# Editing a nanobody against a Hyphomonadaceae DUF5615 protein

The starting design was a 118-residue nanobody that sat with all three CDR loops and part of its framework against a DUF5615 domain-containing protein from Hyphomonadaceae. Every structure and binding outcome here came from computation, and none was measured.

Target sequence: MFLIDENLSWRLVRLIEQEFPDCRHLSSCGLMTARDEDVWAYAKANGFVLLSKDDDMQELVERHGAPPKLVWLKLGNVSTSQIAQVMLSRANDIRDFLQSPSGQLLVLD

Starting nanobody: QVQLQESGGGLVQAGGSLRLSCAASGSIDSDDDMGWYRQAPGKEREFVAAIDYDGDTFYADSVKGRFTISRDNAKNTVYLQMNSLKPEDTAVYYCAVMDPDTDEVSYWGQGTQVTVSS

In silico complex, binder last:
Amino acid sequence: MFLIDENLSWRLVRLIEQEFPDCRHLSSCGLMTARDEDVWAYAKANGFVLLSKDDDMQELVERHGAPPKLVWLKLGNVSTSQIAQVMLSRANDIRDFLQSPSGQLLVLD
Amino acid sequence: QVQLQESGGGLVQAGGSLRLSCAASGSIDSDDDMGWYRQAPGKEREFVAAIDYDGDTFYADSVKGRFTISRDNAKNTVYLQMNSLKPEDTAVYYCAVMDPDTDEVSYWGQGTQVTVSS
């Protein structure tokens, strides 16, 4: 489902798994030190949707287009639990985005 | 301010088991995550496993199903049960205390050598 960027906590996988199963964090894939381009390419090759708060990742997705799609977190300085609450409260919107054939970027703010 | 002391490393044959322990001394935040990293010769240090204060766990794919992390909050001690060991598990294993929101490591142990012979 989501490939979770290294600047987000691994706990997010567990906190959202009821609505978004099969997420993976970069640390579990051995990609903790990978460049954003390599993370993007890994997500494309393996059918992941990117979940990140990184501006450089957003720029990559806009430049290249989907796939992979990006859910981009612009929530400011919030806890992992607050990120999860936003994602779960907007689960239907996120699922609609993921199913959209034209969707490339969803901003959660 | 925090010292992490690993123990339980050593030499073991492939297919064997080891149990690592790491005791924290000093003042750690009760909300901090604890975990294990490892570094093989010539490689970068890599994540192995983490556990939060409530006992939720997270594992690297390469060890999932073989390693089990556990925690004794009363003793500020984290454990790594390593089963079905493979030669590629050979590394120095480091205990870590990590920020629960950023996963940044605040404190590292000195490391304990694990060697798995074929």

Numbering runs sequentially along each chain, without an antibody scheme. The binder's D33, A50 and F58 gathered around target W10, while its D52 and D61 formed salt bridges with target R11 and R24, respectively. Binder F47 leaned on target S27, and CDR3 reached target S9, W10, S79 and T80. This design was the first baseline, and a candidate's edits were carried forward only if it beat the baseline of the time.

## 1. D101Q

Binder D101, in CDR3, rested against target S79 and hydrogen-bonded to the backbone and side chain of target T80. What D101Q did to predicted binding was weaken it. No reliable pose emerged, so there were no new contacts to read. Glutamine is longer and uncharged, and probably could not reproduce the aspartate's bonding.

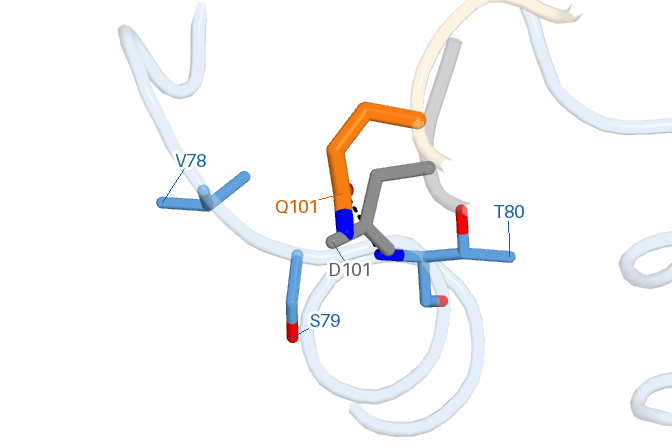
D101Q beside target V78, S79 and T80, with the old side chain gray, the new one orange and target residues blue. Only one of the repeated predictions is pictured each time, with dashes for its possible hydrogen bonds; a bond that most other predictions lack is treated as absent in the text.

## 2. P100L

The next edit put leucine in place of binder P100, whose backbone hydrogen-bonded to target S9. Predicted affinity worsened. The nanobody again could not be placed with confidence, leaving no contacts to explain the loss.

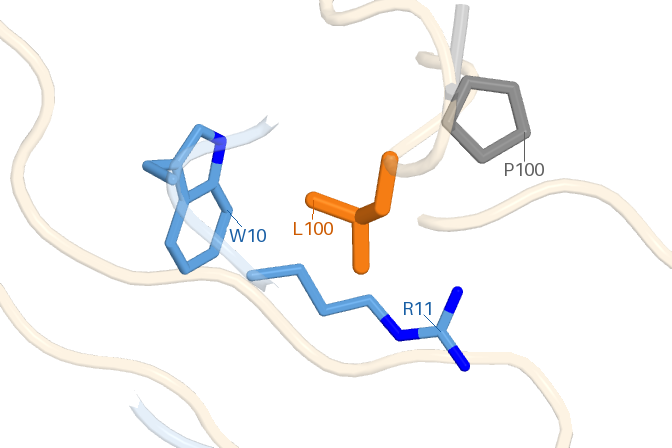
P100L with target W10 and R11.

## 3. D56Y and P100A

Binder D56, in CDR2, only grazed target W10, while P100 had its backbone bond to target S9. Predicted binding with D56Y and P100A held about level, so neither was kept. Y56 lay against target W10 and R14, and A100 preserved the backbone bond. That bond evidently did not require proline, though the two edits' effects could not be separated.

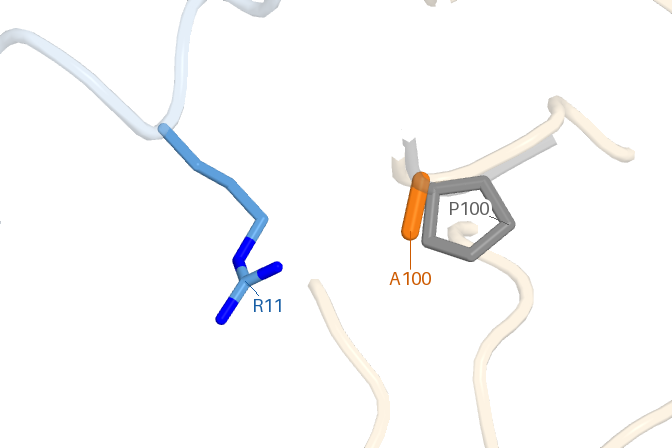
P100A with target R11.

## 4. A50V

Binder A50, in CDR2, sat against target W10. What A50V did to modelled binding was leave it much as it was. Valine still touched the tryptophan, but hydrogen bonds from binder D33, P100 and D101 to target W10, S9 and T80, respectively, dropped out. Any benefit from the larger nonpolar group may have been offset by those shifts.

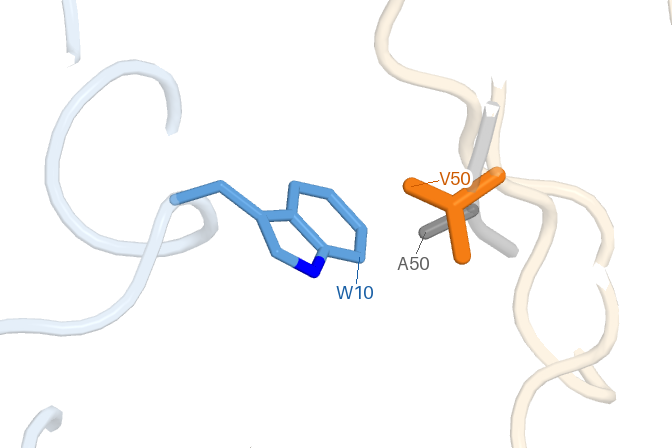
A50V next to target W10.

## 5. D33G and D101H

This candidate changed binder D33, a CDR1 residue hydrogen-bonded to target W10, along with D101, the partner of target S79 and T80. Computed affinity fell, and no dependable pose was found. Both edits removed a hydrogen-bonding carboxylate, so either could have been responsible.

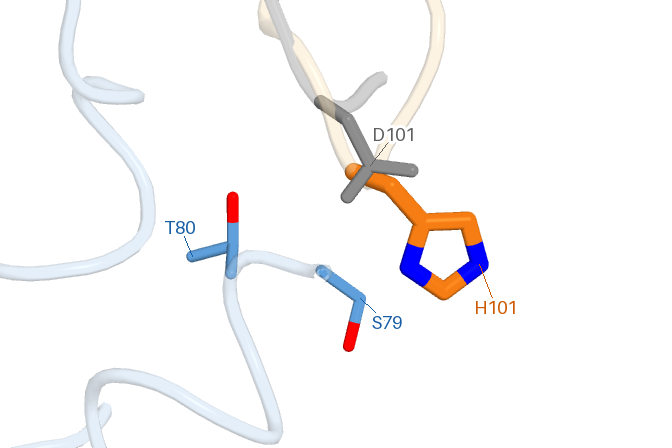
D101H with target S79 and T80.

## 6. D56S

Binder D56 made only glancing contact with target W10. Predicted binding with D56S held, and the starting design remained the baseline. Serine settled against the tryptophan, but neither that contact nor the missing charge seemed to matter much at this edge of the interface.

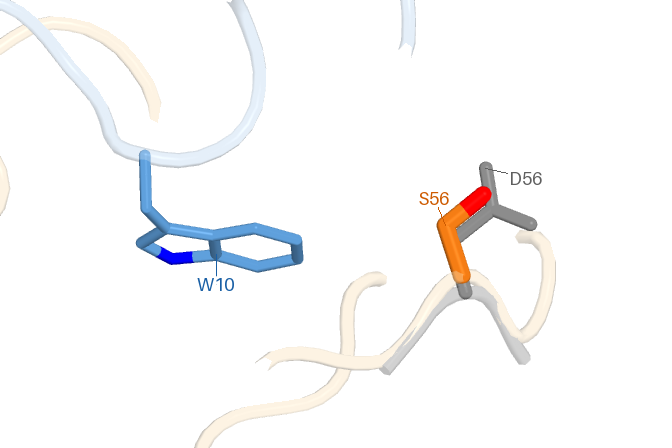
D56S beside target W10.

## 7. D103N

Binder D103, in CDR3, touched target S9 and hydrogen-bonded to it and to the backbone of target W10. What D103N did to predicted binding was strengthen it greatly, making this the new baseline.

N103 bonded instead to the backbone of target E6 and L8, while binder A50 lost its contact with target W10. Asparagine is nearly the size of aspartate, but its amide can donate hydrogen bonds to backbone carbonyls, which a charged carboxylate cannot. That ability probably made it a better match for this target loop.

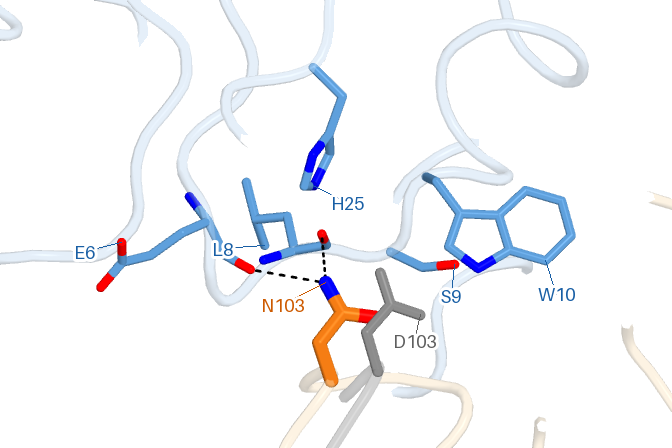
D103N among target E6, L8, S9, W10 and H25.

## 8. D101H

Histidine, this time as a lone edit, replaced binder D101 at its contact with target S79 and T80. Predicted affinity worsened sharply. H101 merely brushed target N7, L8, S9 and T80. A small carboxylate can accept hydrogen bonds from a backbone NH and a threonine hydroxyl together, and the ring probably could not match that geometry.

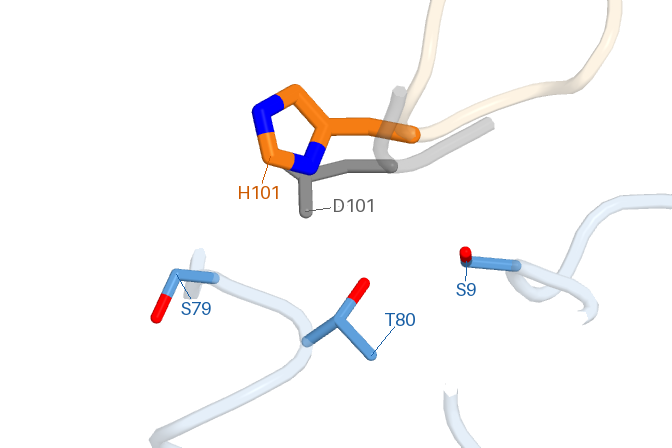
D101H with target S9, S79 and T80.

## 9. T102L

Binder T102, in CDR3, lightly touched target E6, N7 and K53. Modelled binding with T102L worsened. Leucine only skimmed target N7, and although some contacts appeared elsewhere, target R11 lost its salt bridge to binder D52 and its bond to the P100 backbone. The cost may therefore have been indirect, through a change in how the loop sat.

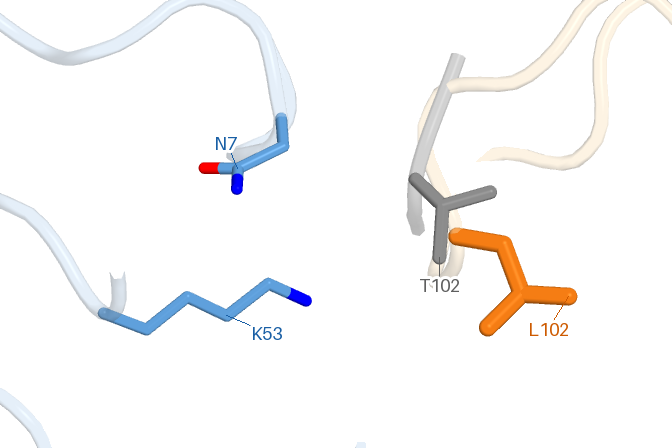
T102L near target N7 and K53.

## 10. D101P

Binder D101 still lay against target S79 and bonded to T80. What D101P did to computed binding was weaken it severely. Proline made only faint contacts, and neighboring binder P100 lost its backbone bonds to target S9 and R11. Proline's side chain offers no hydrogen bonds, and its rigid ring probably distorted the loop as well.

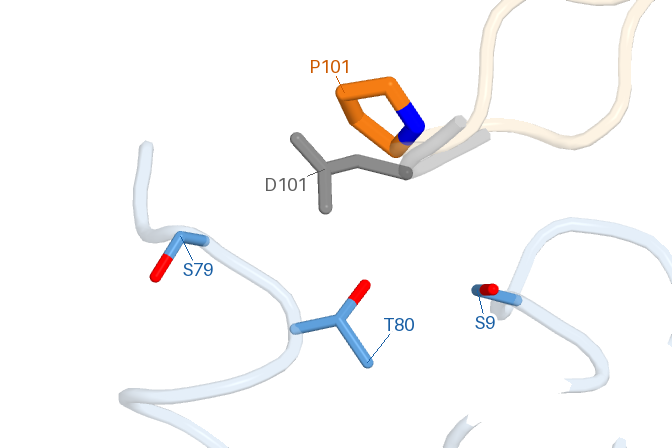
D101P with target S9, S79 and T80.

## 11. F58H

Histidine replaced binder F58, a CDR2 residue nestled against target W10, H25 and S28. Predicted affinity improved, and F58H joined D103N in the baseline. H58 stayed against target W10 and added a hydrogen bond to target S27, though binder Y37 lost contact with target M32. A polar ring plausibly suited a spot bordered by both tryptophan and serines.

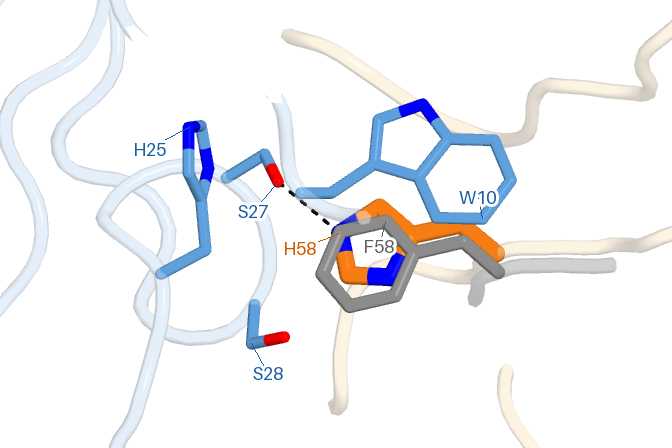
F58H among target W10, H25, S27 and S28.

## 12. D101I

On the updated baseline, binder D101 retained its contacts with target S79 and T80. Predicted binding with D101I worsened greatly. Isoleucine only grazed target N7, L8, S9, V78 and T80. The hydrogen bonds were gone, and the hydrocarbon side chain apparently found no snug fit to compensate.

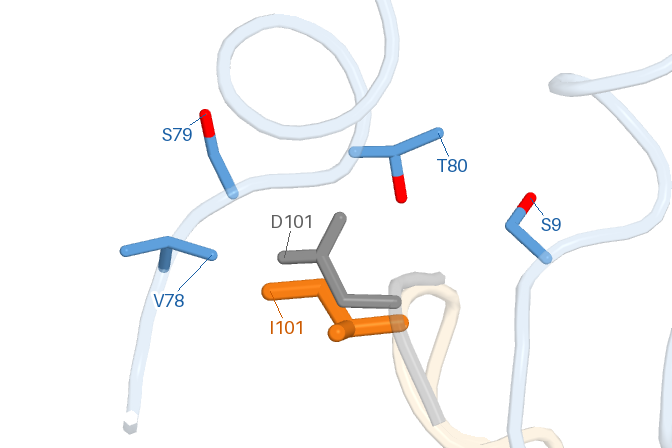
D101I with target S9, V78, S79 and T80.

## 13. N103D

Binder N103, bonded to the backbone of target E6 and L8, was returned to aspartate. What N103D did to modelled binding was weaken it by a wide margin. D103 bonded to target H25 and the backbone of target W10. These seemed poor substitutes, supporting the idea that the position needed a hydrogen-bond donor.

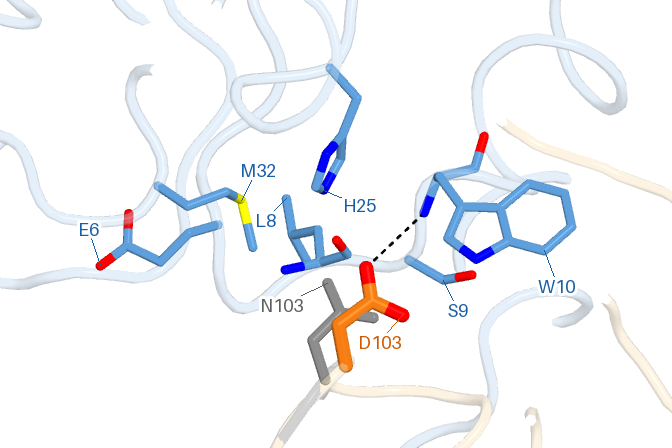
N103D among target E6, L8, S9, W10, H25 and M32.

## 14. T57S and P100F

This pair changed binder T57, which just reached target W10, and P100, whose backbone bonded to target S9 and R11. Computed affinity improved, and both edits entered the baseline.

S57 had no consistent target contact. F100 kept the backbone bond to target R11 and also lay against that residue. Elsewhere, the backbone of binder R45 bonded to target T33, binder F47 met target M32, and binder D101 gained a backbone-to-backbone bond with target S9. An aromatic ring beside arginine is often favorable, but neither edit was tried alone, so the credit stayed with the pair.

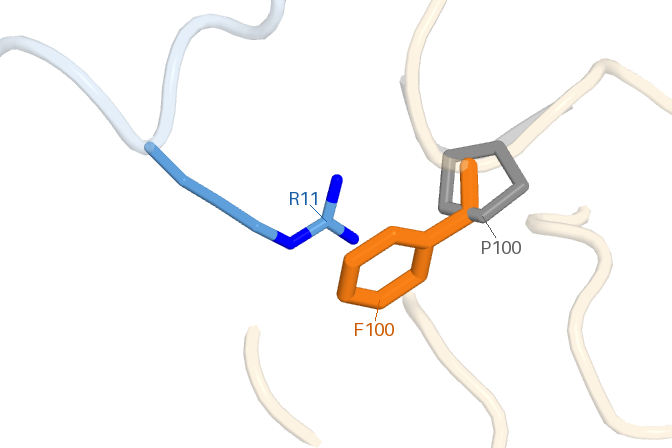
P100F beside target R11.

## 15. D33Y

By now, binder D33 rested on target W10 and formed a salt bridge with target R11. Predicted binding with D33Y worsened. Tyrosine kept the W10 contact and hydrogen-bonded to both residues, but target R11 lost its salt bridges to binder positions 33 and 52. A new one from binder D101 apparently did not make up the difference.

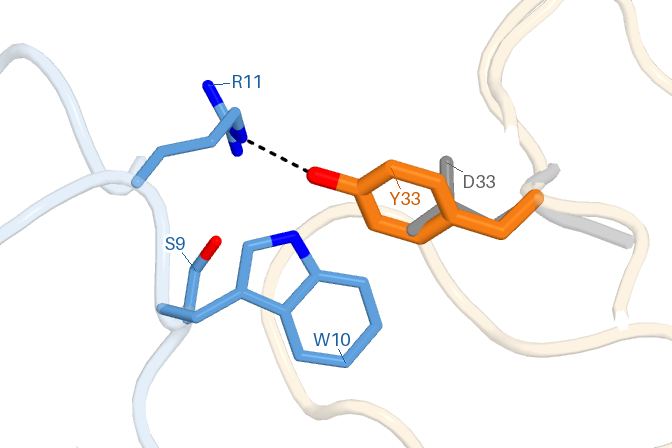
D33Y with target S9, W10 and R11.

## 16. D56E and S106A

Neither binder D56 nor S106, in CDR3, had a lasting contact with the target. What D56E and S106A did to predicted binding was weaken it greatly. E56 touched target W10 and R14, forming a salt bridge with the latter, while A106 made no stable contact. However, binder F47 and N103 came away from target M32, and binder R45 lost its bond to target T33. Those losses may have mattered, but this candidate alone could not assign them to either edit.

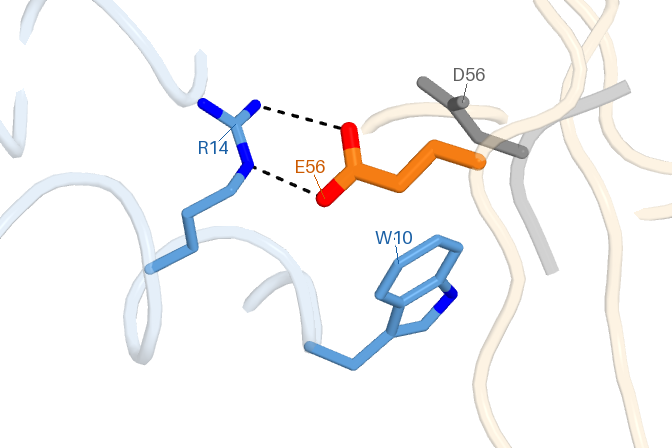
D56E with target W10 and R14.

## 17. D33M and D52W

These edits replaced binder D33 and D52, both salt-bridged to target R11, with D33 also touching target W10. Modelled affinity dropped steeply. M33 lay against target W10, and W52 against both W10 and R11. Binder D54 picked up a salt bridge to that arginine, but binder F100 lost its backbone bond to it. Nonpolar bulk seemed a poor trade for the original charge pairing, although the individual costs were unresolved.

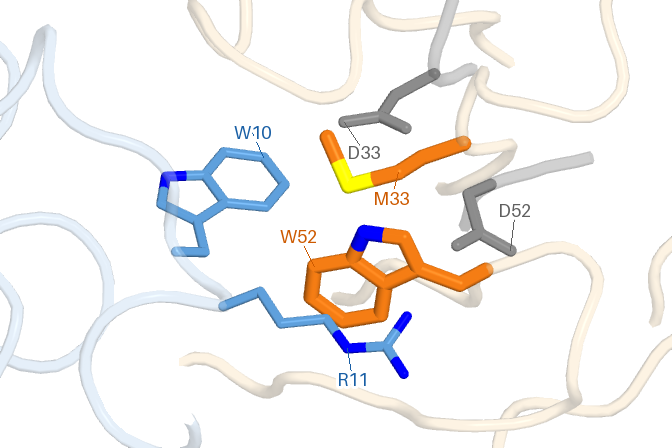
D52W and D33M with target W10 and R11.

## 18. N103D

Binder N103 now touched target W10 and M32 as well as bonding to the backbone of target E6 and L8. Predicted binding with N103D again worsened greatly. Aspartate shifted to target S9 and the W10 backbone, and the contacts of binder R45 and F47 with target T33 and M32 disappeared. Losing the amide donor remained the likeliest cause.

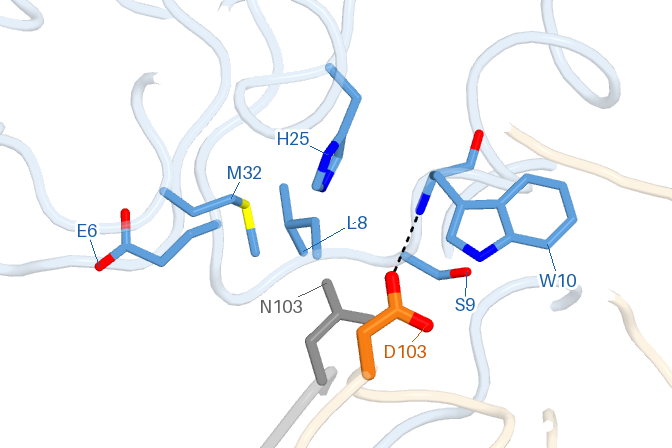
N103D with target E6, L8, S9, W10, H25 and M32.

## 19. D56E

Binder D56, which had no regular partner on the target, was changed to glutamate by itself. What D56E did to computed binding was leave it about the same, so it was not kept. E56 touched target W10 and formed a salt bridge with target R14, perhaps too exposed to water to add much. This suggested that the loss in candidate 16 came from S106A or the combination, although no direct contact at binder position 106 explained it.

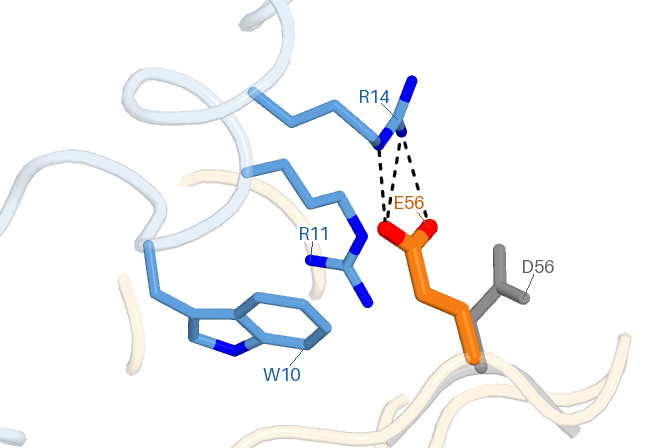
D56E near target W10, R11 and R14.

## The final design and what this target wants

The best design overall was candidate 14, carrying T57S, F58H, P100F and D103N. It was predicted to bind far better than the start, with a confidently modelled interface.

Final nanobody: QVQLQESGGGLVQAGGSLRLSCAASGSIDSDDDMGWYRQAPGKEREFVAAIDYDGDSHYADSVKGRFTISRDNAKNTVYLQMNSLKPEDTAVYYCAVMDFDTNEVSYWGQGTQVTVSS

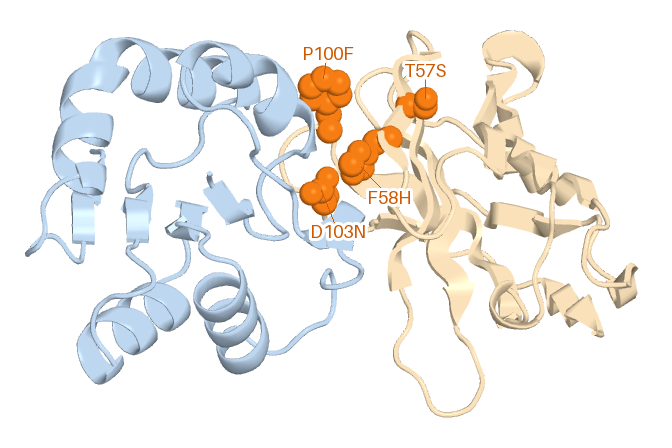
The whole final complex, with the target pale blue, the binder pale orange and side chains that differ from the start as orange spheres.

Above all, the predictions favored two short polar side chains in the binder's CDR3: aspartate at 101 to accept hydrogen bonds from target T80, and asparagine at 103 to donate them to the backbone of target E6 and L8. Glutamine, histidine, proline and isoleucine at 101 all lowered predicted affinity, as did aspartate at 103.

Around target W10 and R11, the predictions favored keeping acids at binder positions 33 and 52 for the arginine, with histidine at 58 to meet both the tryptophan and target S27. Phenylalanine at binder 100 was favored together with serine at 57, whereas leucine at 100 fared worse in the starting design. The binder's framework completed the modelled interface, with R45 at target T33, F47 at target S27 and M32, and D61 at target R24 and S28, though none of these was varied.

Binder position 50 tolerated valine, and 56 tolerated serine or glutamate, without predicted gain. The predictions argued against leucine at 102, against trading the acids around target R11 for bulky neutral groups and, less certainly, against alanine at 106. Across the candidates, they favored well-matched donors, acceptors and charges over simply adding contact.